Researcher: The target is a muconolactone isomerase domain-containing protein from Bacteroidota, and the binder is a nanobody.

Target sequence: MNRIAVITTKYASNYPDVDFEALKQKEIPMVMKWKEEGIIENFFVRTDANGAMLFFKDMEMEQVANKIESLPFFPYLEKVEYIDLNKIF

Starting nanobody: EVQLLESGGGEVQPGGSLRLSCAASGFTFSSSVMSWYRQAPGKQREWVSTIFRSGVTRYAESVKGRFTISRDNAKNTLYLQMSSLRAEDTAVYYCAKLNTFTTDFNFGPEQVDYWGQGTLVTVKP

In silico complex, binder last:
Amino acid sequence: MNRIAVITTKYASNYPDVDFEALKQKEIPMVMKWKEEGIIENFFVRTDANGAMLFFKDMEMEQVANKIESLPFFPYLEKVEYIDLNKIF
Amino acid sequence: EVQLLESGGGEVQPGGSLRLSCAASGFTFSSSVMSWYRQAPGKQREWVSTIFRSGVTRYAESVKGRFTISRDNAKNTLYLQMSSLRAEDTAVYYCAKLNTFTTDFNFGPEQVDYWGQGTLVTVKP
Repeated sequence: MNRIAVITTKYASNYPDVDFEALKQKEIPMVMKWKEEGIIENFFVRTDANGAMLFFKDMEMEQVANKIESLPFFPYLEKVEYIDLNKIF
Repeated sequence: EVQLLESGGGEVQPGGSLRLSCAASGFTFSSSVMSWYRQAPGKQREWVSTIFRSGVTRYAESVKGRFTISRDNAKNTLYLQMSSLRAEDTAVYYCAKLNTFTTDFNFGPEQVDYWGQGTLVTVKP
């Protein structure tokens, strides 16, 4: 079964006029809906709040990228990495 | 095979406008991250603008407010509307398809998977 890990990096200090709390209130429900749909296995937020990790299940890279680009935080990211994974366990 | 064919370059007076087009083939255009770069004589190729599949756009500071990137997914075509042109905008302009897995939002040219051949824009003195 394939997995795609997505690793995001942001620095809120680069965007002092942006209300990231408001964006977070929009983003979290979107990812929770993806969990309910069974397309995300895990979602982690960095303890320093400067990014996240999302693990997508059984999806193509283009589908994953499309979903990530729909997220409210996307315009403010500094880096996004997409990593193909084989699940061993 | 990926192909990117730019057109619309030419000579223009300062303050004038041009619209560049890039016809794309050989890949799923609607799923791509597309950019414009430019290279002035004797200079390194520099990033101008990027458009993501979502429609999110980013611009180099030197062109903000003067240039508009857009895409028409039905026609597999990338556009750059240039206005308020200046002598320093004189360059060969390149259409570029970025690697969707390479994501440093500095848009350095190392992130480009495929380049077009370029179209010359000359802003007369």

Where do they meet, numbering each chain sequentially rather than by an antibody scheme?

Modeller: On the target's helical stretch around E69, a loop around F74 and the strand from E78 to Y82. The nanobody's CDR1 touches target E62, CDR2 covers E69 and the loop, and CDR3 runs along the strand. All structures and binding outcomes here are computed, not measured.

Researcher: The first trial puts R53N, T103W and F105W into the nanobody. Is that a stronger binder?

Modeller: No, it is predicted to be far weaker. Originally, R53 forms a salt bridge with target E69, T103 pairs with the backbone of target V80, and F105 nestles among target F74, L77, E78 and V80. The variant has no reliable placement, so its contacts are unknown.

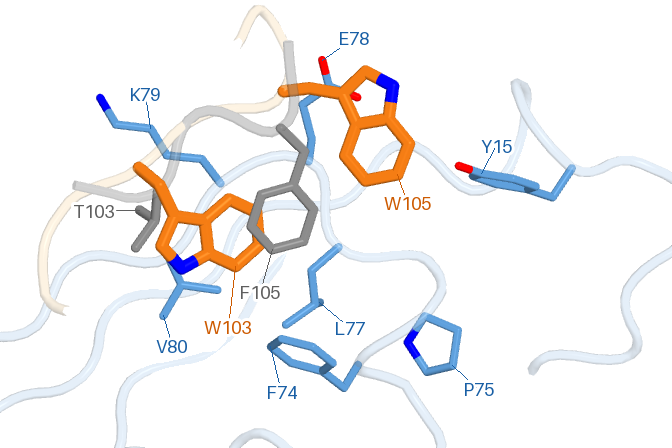
F105W and T103W near target F74, L77 and V80, with old side chains gray, new ones orange and target residues blue. Only one of the repeated predictions is pictured each time, with dashes for its possible hydrogen bonds; a bond that most other predictions lack is treated as absent in the text.

Researcher: Is the binder improved by S54D and D104Q?

Modeller: It appears not; predicted binding worsens greatly, with no dependable pose. S54 lies against target E69, where aspartate could be repelled, and glutamine cannot keep D104's salt bridge to target K79.

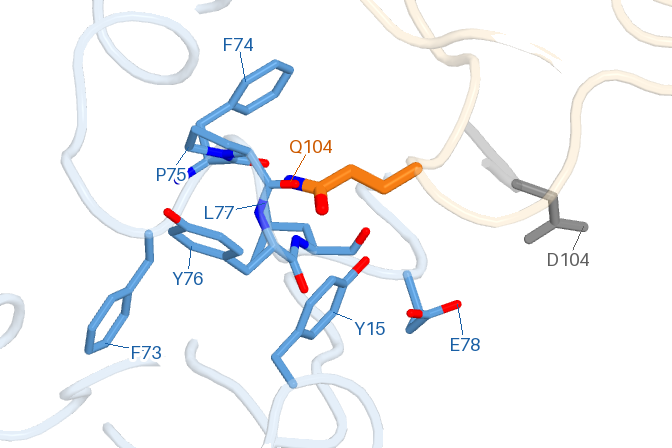
D104Q, with the variant laid onto the earlier design's pose, near target F74, L77 and E78.

Researcher: Would S54N, F101M and F105R be preferred over the working design?

Modeller: No, the working design, still the starting sequence, is expected to bind far better. The variant cannot be placed confidently. It gives up the rings resting on target M61 and Y82 and on F74 and L77, plausibly costing hydrophobic packing.

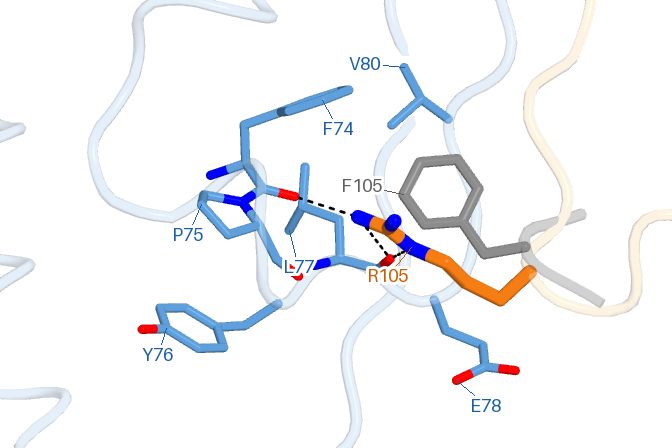
F105R beside target F74, L77 and V80.

Researcher: Is T100D with D104I an improvement?

Modeller: No, it is a large predicted step backward. T100 only grazes target Y82, while D104 pairs with target K79. Losing that charge pair may matter, but there is no trustworthy new structure to check.

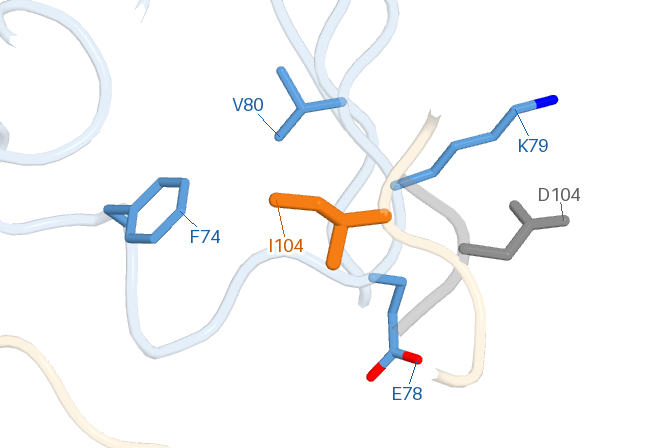
D104I beside target E78, K79 and V80.

Researcher: Rate T28N with R53S: helps, hurts, or neutral?

Modeller: Hurts badly in the prediction, leaving the pose uncertain. T28 has no consistent target contact, so suspicion falls on position 53, where serine cannot replace arginine's salt bridge to target E69.

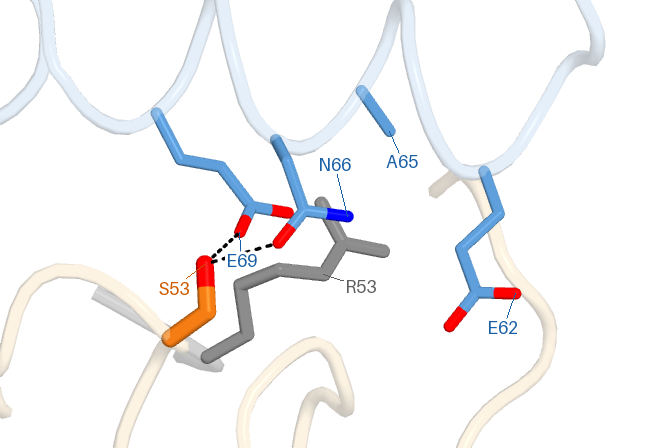
R53S near target A65, N66 and E69.

Researcher: Suppose someone swaps in R58K, F101Y and T103I. Is that an upgrade?

Modeller: Yes, a large predicted upgrade, and it becomes the working design. Where R58 only skims the target, K58 hydrogen-bonds to its Y15 and the backbone of P75. Y101 keeps the ring packing against target M61 and Y82 and adds a backbone hydrogen bond with Y82. I103 retains the backbone bond to target V80 and now packs against it, as suits a hydrophobic, strand-favoring residue. Binder S54 also gains a hydrogen bond to target E69. The gain belongs to the set as a whole.

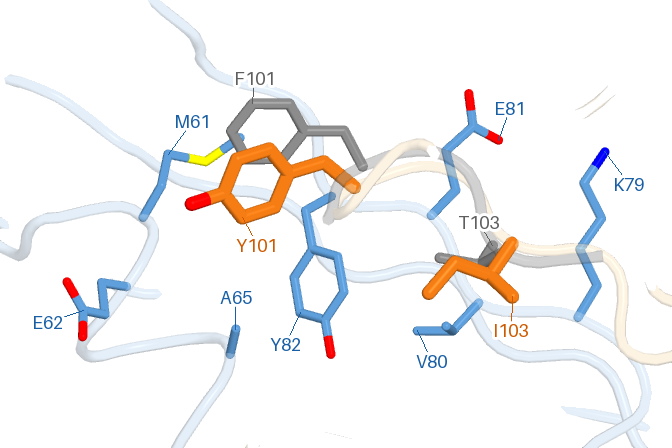
F101Y and T103I near target M61, V80 and Y82.

Researcher: Is the R53K, K58E variant a stronger binder?

Modeller: No, it is modelled as weaker. K53 rests on target A65 and loses arginine's bonds to E69, suggesting that positive charge alone is insufficient. E58 loses the hydrogen bonds to target Y15 and P75, and binder V56 slips off P75.

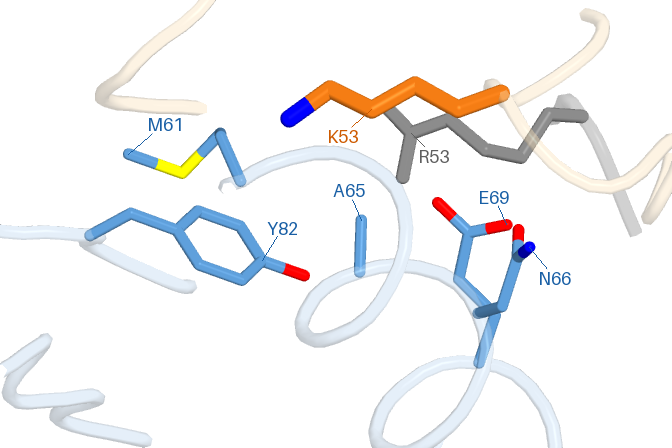
R53K near target A65, N66 and E69.

Researcher: Is the binder improved by S54L, I103E and F105P?

Modeller: It appears not; computed binding worsens sharply. L54 touches target S70 instead of E69, and E103 loses the hold on target V80. P105 trades the packing around target F74 and L77 for K79 and loses the backbone bond to E78. Proline lacks a backbone NH, so it may disrupt the strand pairing.

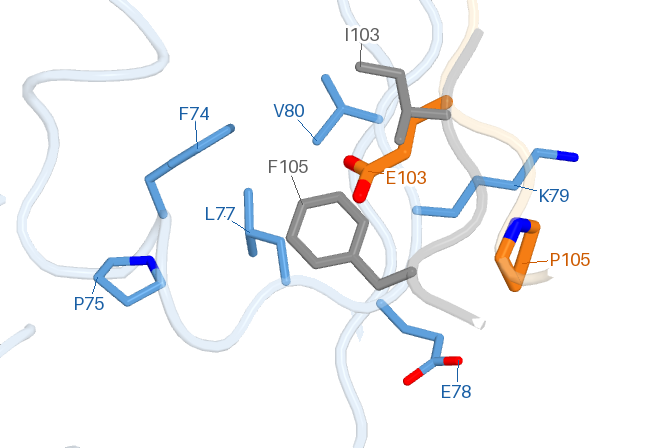
F105P and I103E along target E78, K79 and V80.

Researcher: Would Y101F, D104S and F105S be preferred for engaging the target?

Modeller: No, the working design is predicted to bind much better. F101 keeps its backbone bond to target Y82 but stops packing there, and position 104 makes little contact before or after. S105 adds hydrogen bonds to target E78 but leaves F74 and L77. Binder K58 also loses target Y15. The new polar bonds apparently cannot compensate.

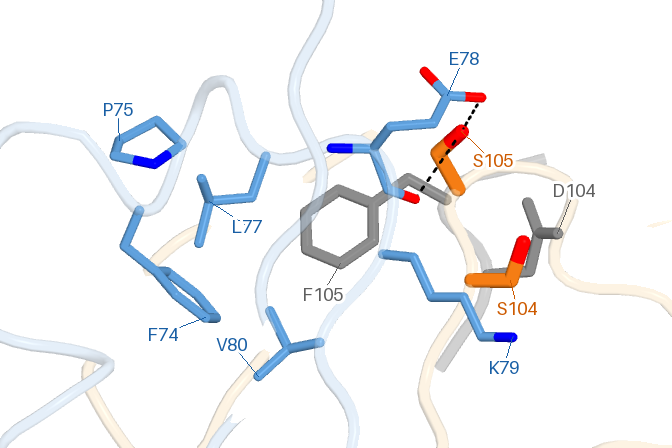
F105S and D104S near target F74, L77, E78 and K79.

Researcher: Are R53H, K58Y and Y101K together an improvement?

Modeller: No, a predicted step backward. H53 hydrogen-bonds to target E69 without the salt bridge. Y58 contacts target F74 instead of Y15 and P75. K101 gains a salt bridge to target D84 but gives up packing on M61 and Y82. The new contacts seem worth less than the old.

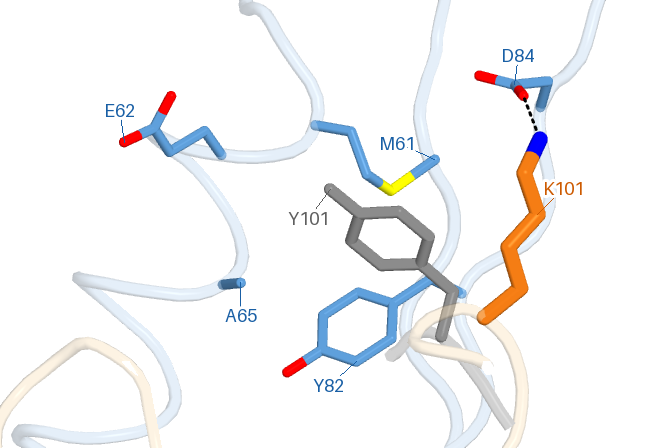
Y101K near target M61, Y82 and D84.

Researcher: Does F52T with R53K help, hurt or make no difference?

Modeller: It hurts predicted binding severely, and no convincing pose emerges. F52 ordinarily lies against target E69 and F74, next to R53's salt bridge, so the pair may loosen CDR2's hold on both helix and loop.

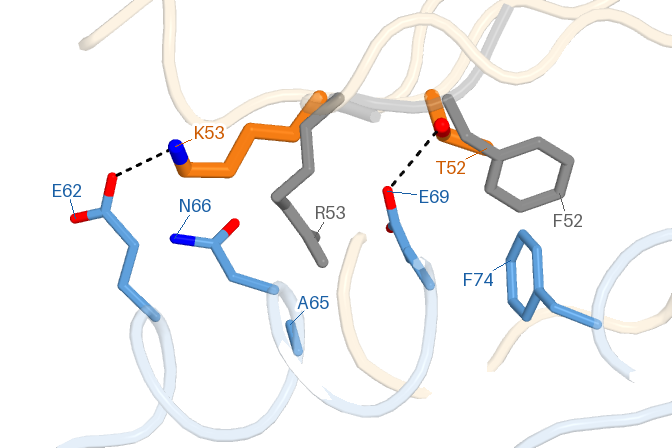
R53K and F52T near target E69 and F74.

Researcher: Would swapping in F52Y, Y101I and F105D be an upgrade?

Modeller: No, a steep predicted downgrade. The old rings all pack against the target, and the new contacts cannot be assigned. Aspartate at 105 seems ill suited to the target's hydrophobic F74 and L77 and acidic E78.

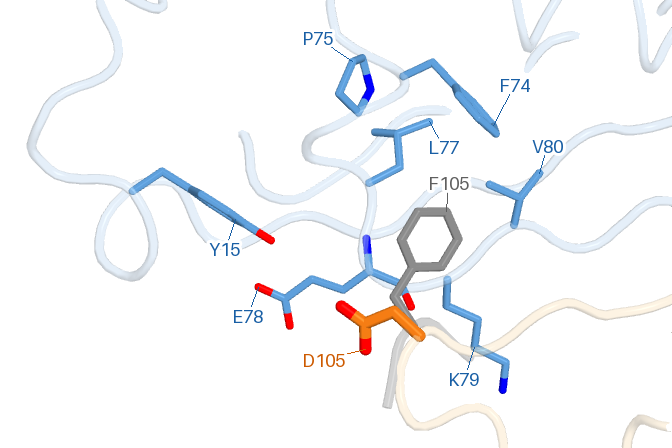
F105D beside target F74, L77 and E78.

Researcher: Is the S54I, T102E variant a stronger binder?

Modeller: Yes, it is predicted to be stronger and becomes the working design. I54 loses serine's side-chain hydrogen bond to target E69 but keeps the backbone one and extends its packing to N66 and S70. E102 still touches target E81, now with like charges close together, and gains a salt bridge to K79. Packing on target V80 passes from binder I103 to F105. Either substitution could be responsible.

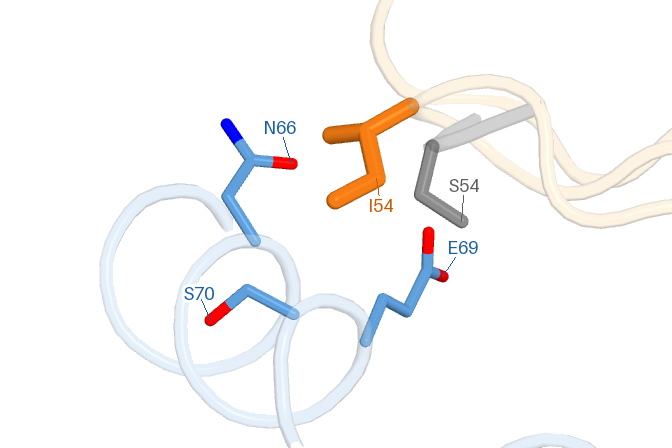
S54I against target N66, E69 and S70.

Researcher: Is that design improved by S31Y, I54T and I103E?

Modeller: It appears not; expected binding falls a long way, and the pose is unresolved. Tyrosine may crowd target E62, to which S31 hydrogen-bonds. Threonine offers the helix less nonpolar surface, and glutamate would bring a charge near target V80.

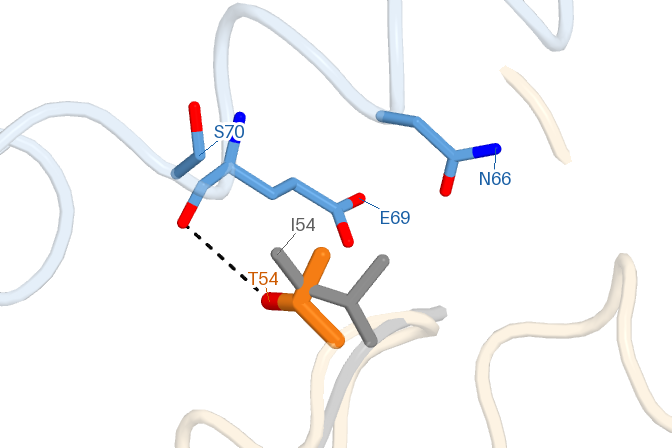
I54T beside target N66, E69 and S70.

Researcher: Would I54L, T100D and E102K be preferred over the working design?

Modeller: Yes, this variant is modelled to bind better and is carried forward. L54 keeps isoleucine's contacts, and D100, like threonine, only brushes target Y82. K102 loses the salt bridge to target K79 but lies against E81 without the like-charge conflict. That relief may help, though the contacts do not clearly explain the gain.

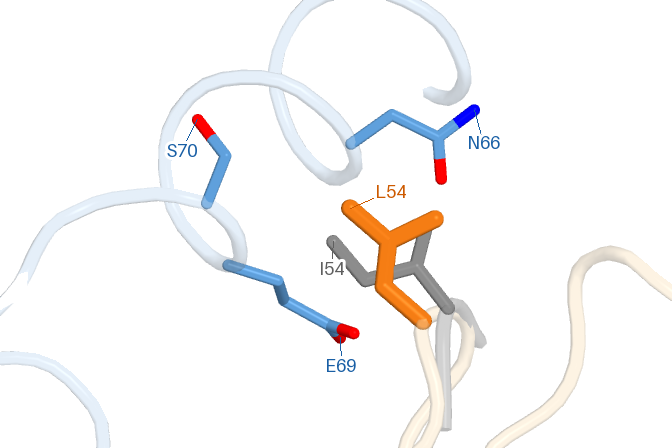
I54L against target N66, E69 and S70.

Researcher: Is L54Y with I103F an improvement?

Modeller: No, a major predicted setback. Y54 keeps target E69 and S70 but loses N66, while F103 retains its backbone bond and adds packing on target V80. Binder F105 gains contacts too, so the contacts leave the size of this drop unexplained.

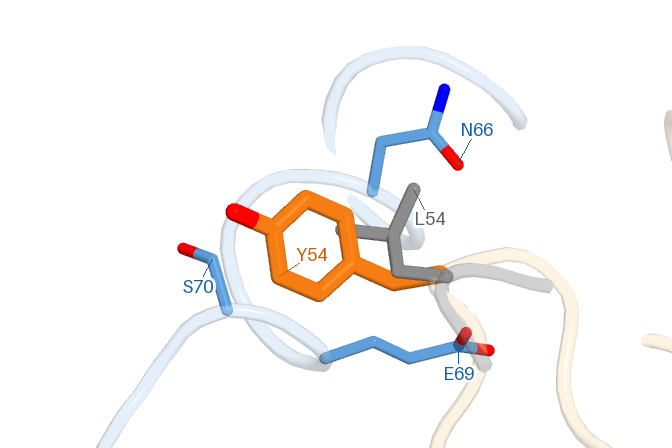
L54Y beside target N66, E69 and S70.

Researcher: How do you rate L54V, D100E and F105M?

Modeller: They hurt computed binding greatly. The shorter V54 keeps target E69 but no longer reaches N66 or S70, and E100 remains marginal. M105 touches the same residues as phenylalanine, though a flexible chain may fill that space less well than a ring.

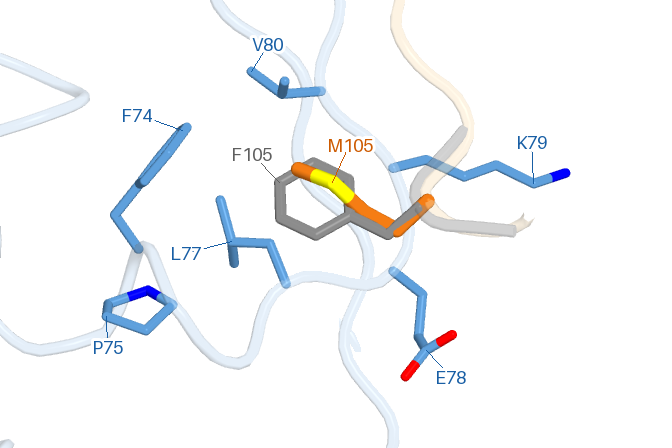
F105M near target F74, L77 and E78.

Researcher: Suppose a trial swaps in F52V, L54N and I103Y. An upgrade?

Modeller: No, a large predicted downgrade. V52 still touches target E69 and F74, and Y103 adds packing on target V80. N54 gains a hydrogen bond to target E69 but leaves N66 and S70. Binder R53 loses its backbone bond to target E69, and F105 comes off target F74, suggesting a disturbance across the interface.

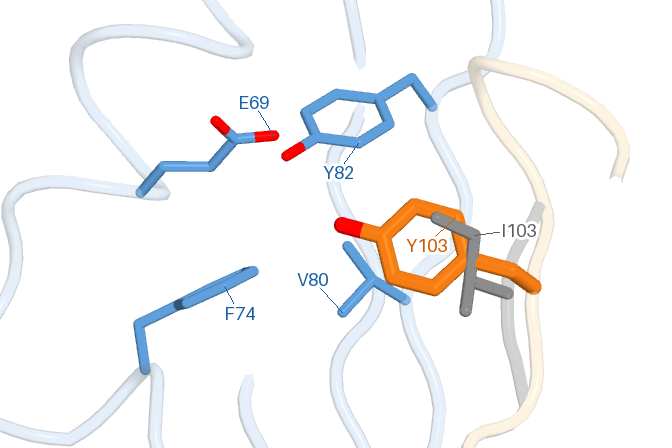
I103Y near target V80 and Y82.

Researcher: Which design comes out best overall?

Modeller: The one carrying S54L, R58K, T100D, F101Y, T102K and T103I relative to the start. It has a confidently modelled interface and is predicted to bind far better than the starting nanobody.

Final sequence: EVQLLESGGGEVQPGGSLRLSCAASGFTFSSSVMSWYRQAPGKQREWVSTIFRLGVTKYAESVKGRFTISRDNAKNTLYLQMSSLRAEDTAVYYCAKLNDYKIDFNFGPEQVDYWGQGTLVTVKP

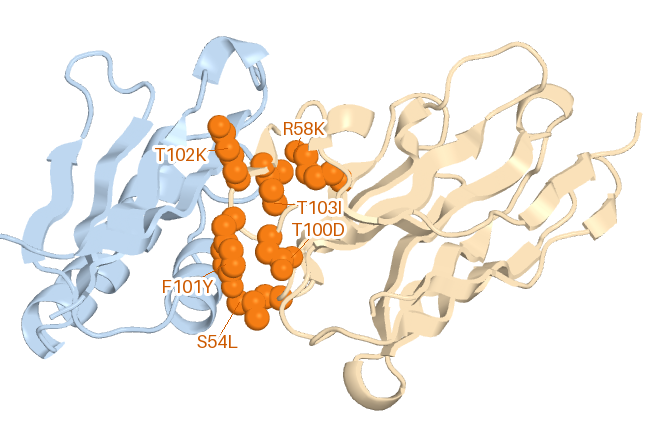
The whole final complex, with the target pale blue, the binder pale orange and side chains that differ from the start as orange spheres.

Researcher: What does this target want from a binder?

Modeller: Every trial combines substitutions, so individual preferences are inferences. On the target's helix and loop, the predictions favor binder F52 against E69 and F74, R53 for the salt bridge to E69, and leucine or isoleucine at 54 to span N66, E69 and S70. Binder K58 supplies hydrogen bonds to target Y15 and P75, and the small S31 bonds to target E62.

Along the target's strand, they favor backbone pairing from binder Y101, I103 and F105 to Y82, V80 and E78, with the ring at 101 on target M61 and Y82 and the ring at 105 on target F74 and L77. Binder D104 complements target K79. Position 102 appears more permissive, since both charges occur in improved designs.

The predictions argue against replacing F52, R53 or F105, even conservatively, and against glutamate or an aromatic residue at 103. Context matters, though: L54 and D100 each appear both in a variant predicted to be far worse and in the best design, where the salt bridge to target E69, the aromatic packing and the strand pairing all remain intact.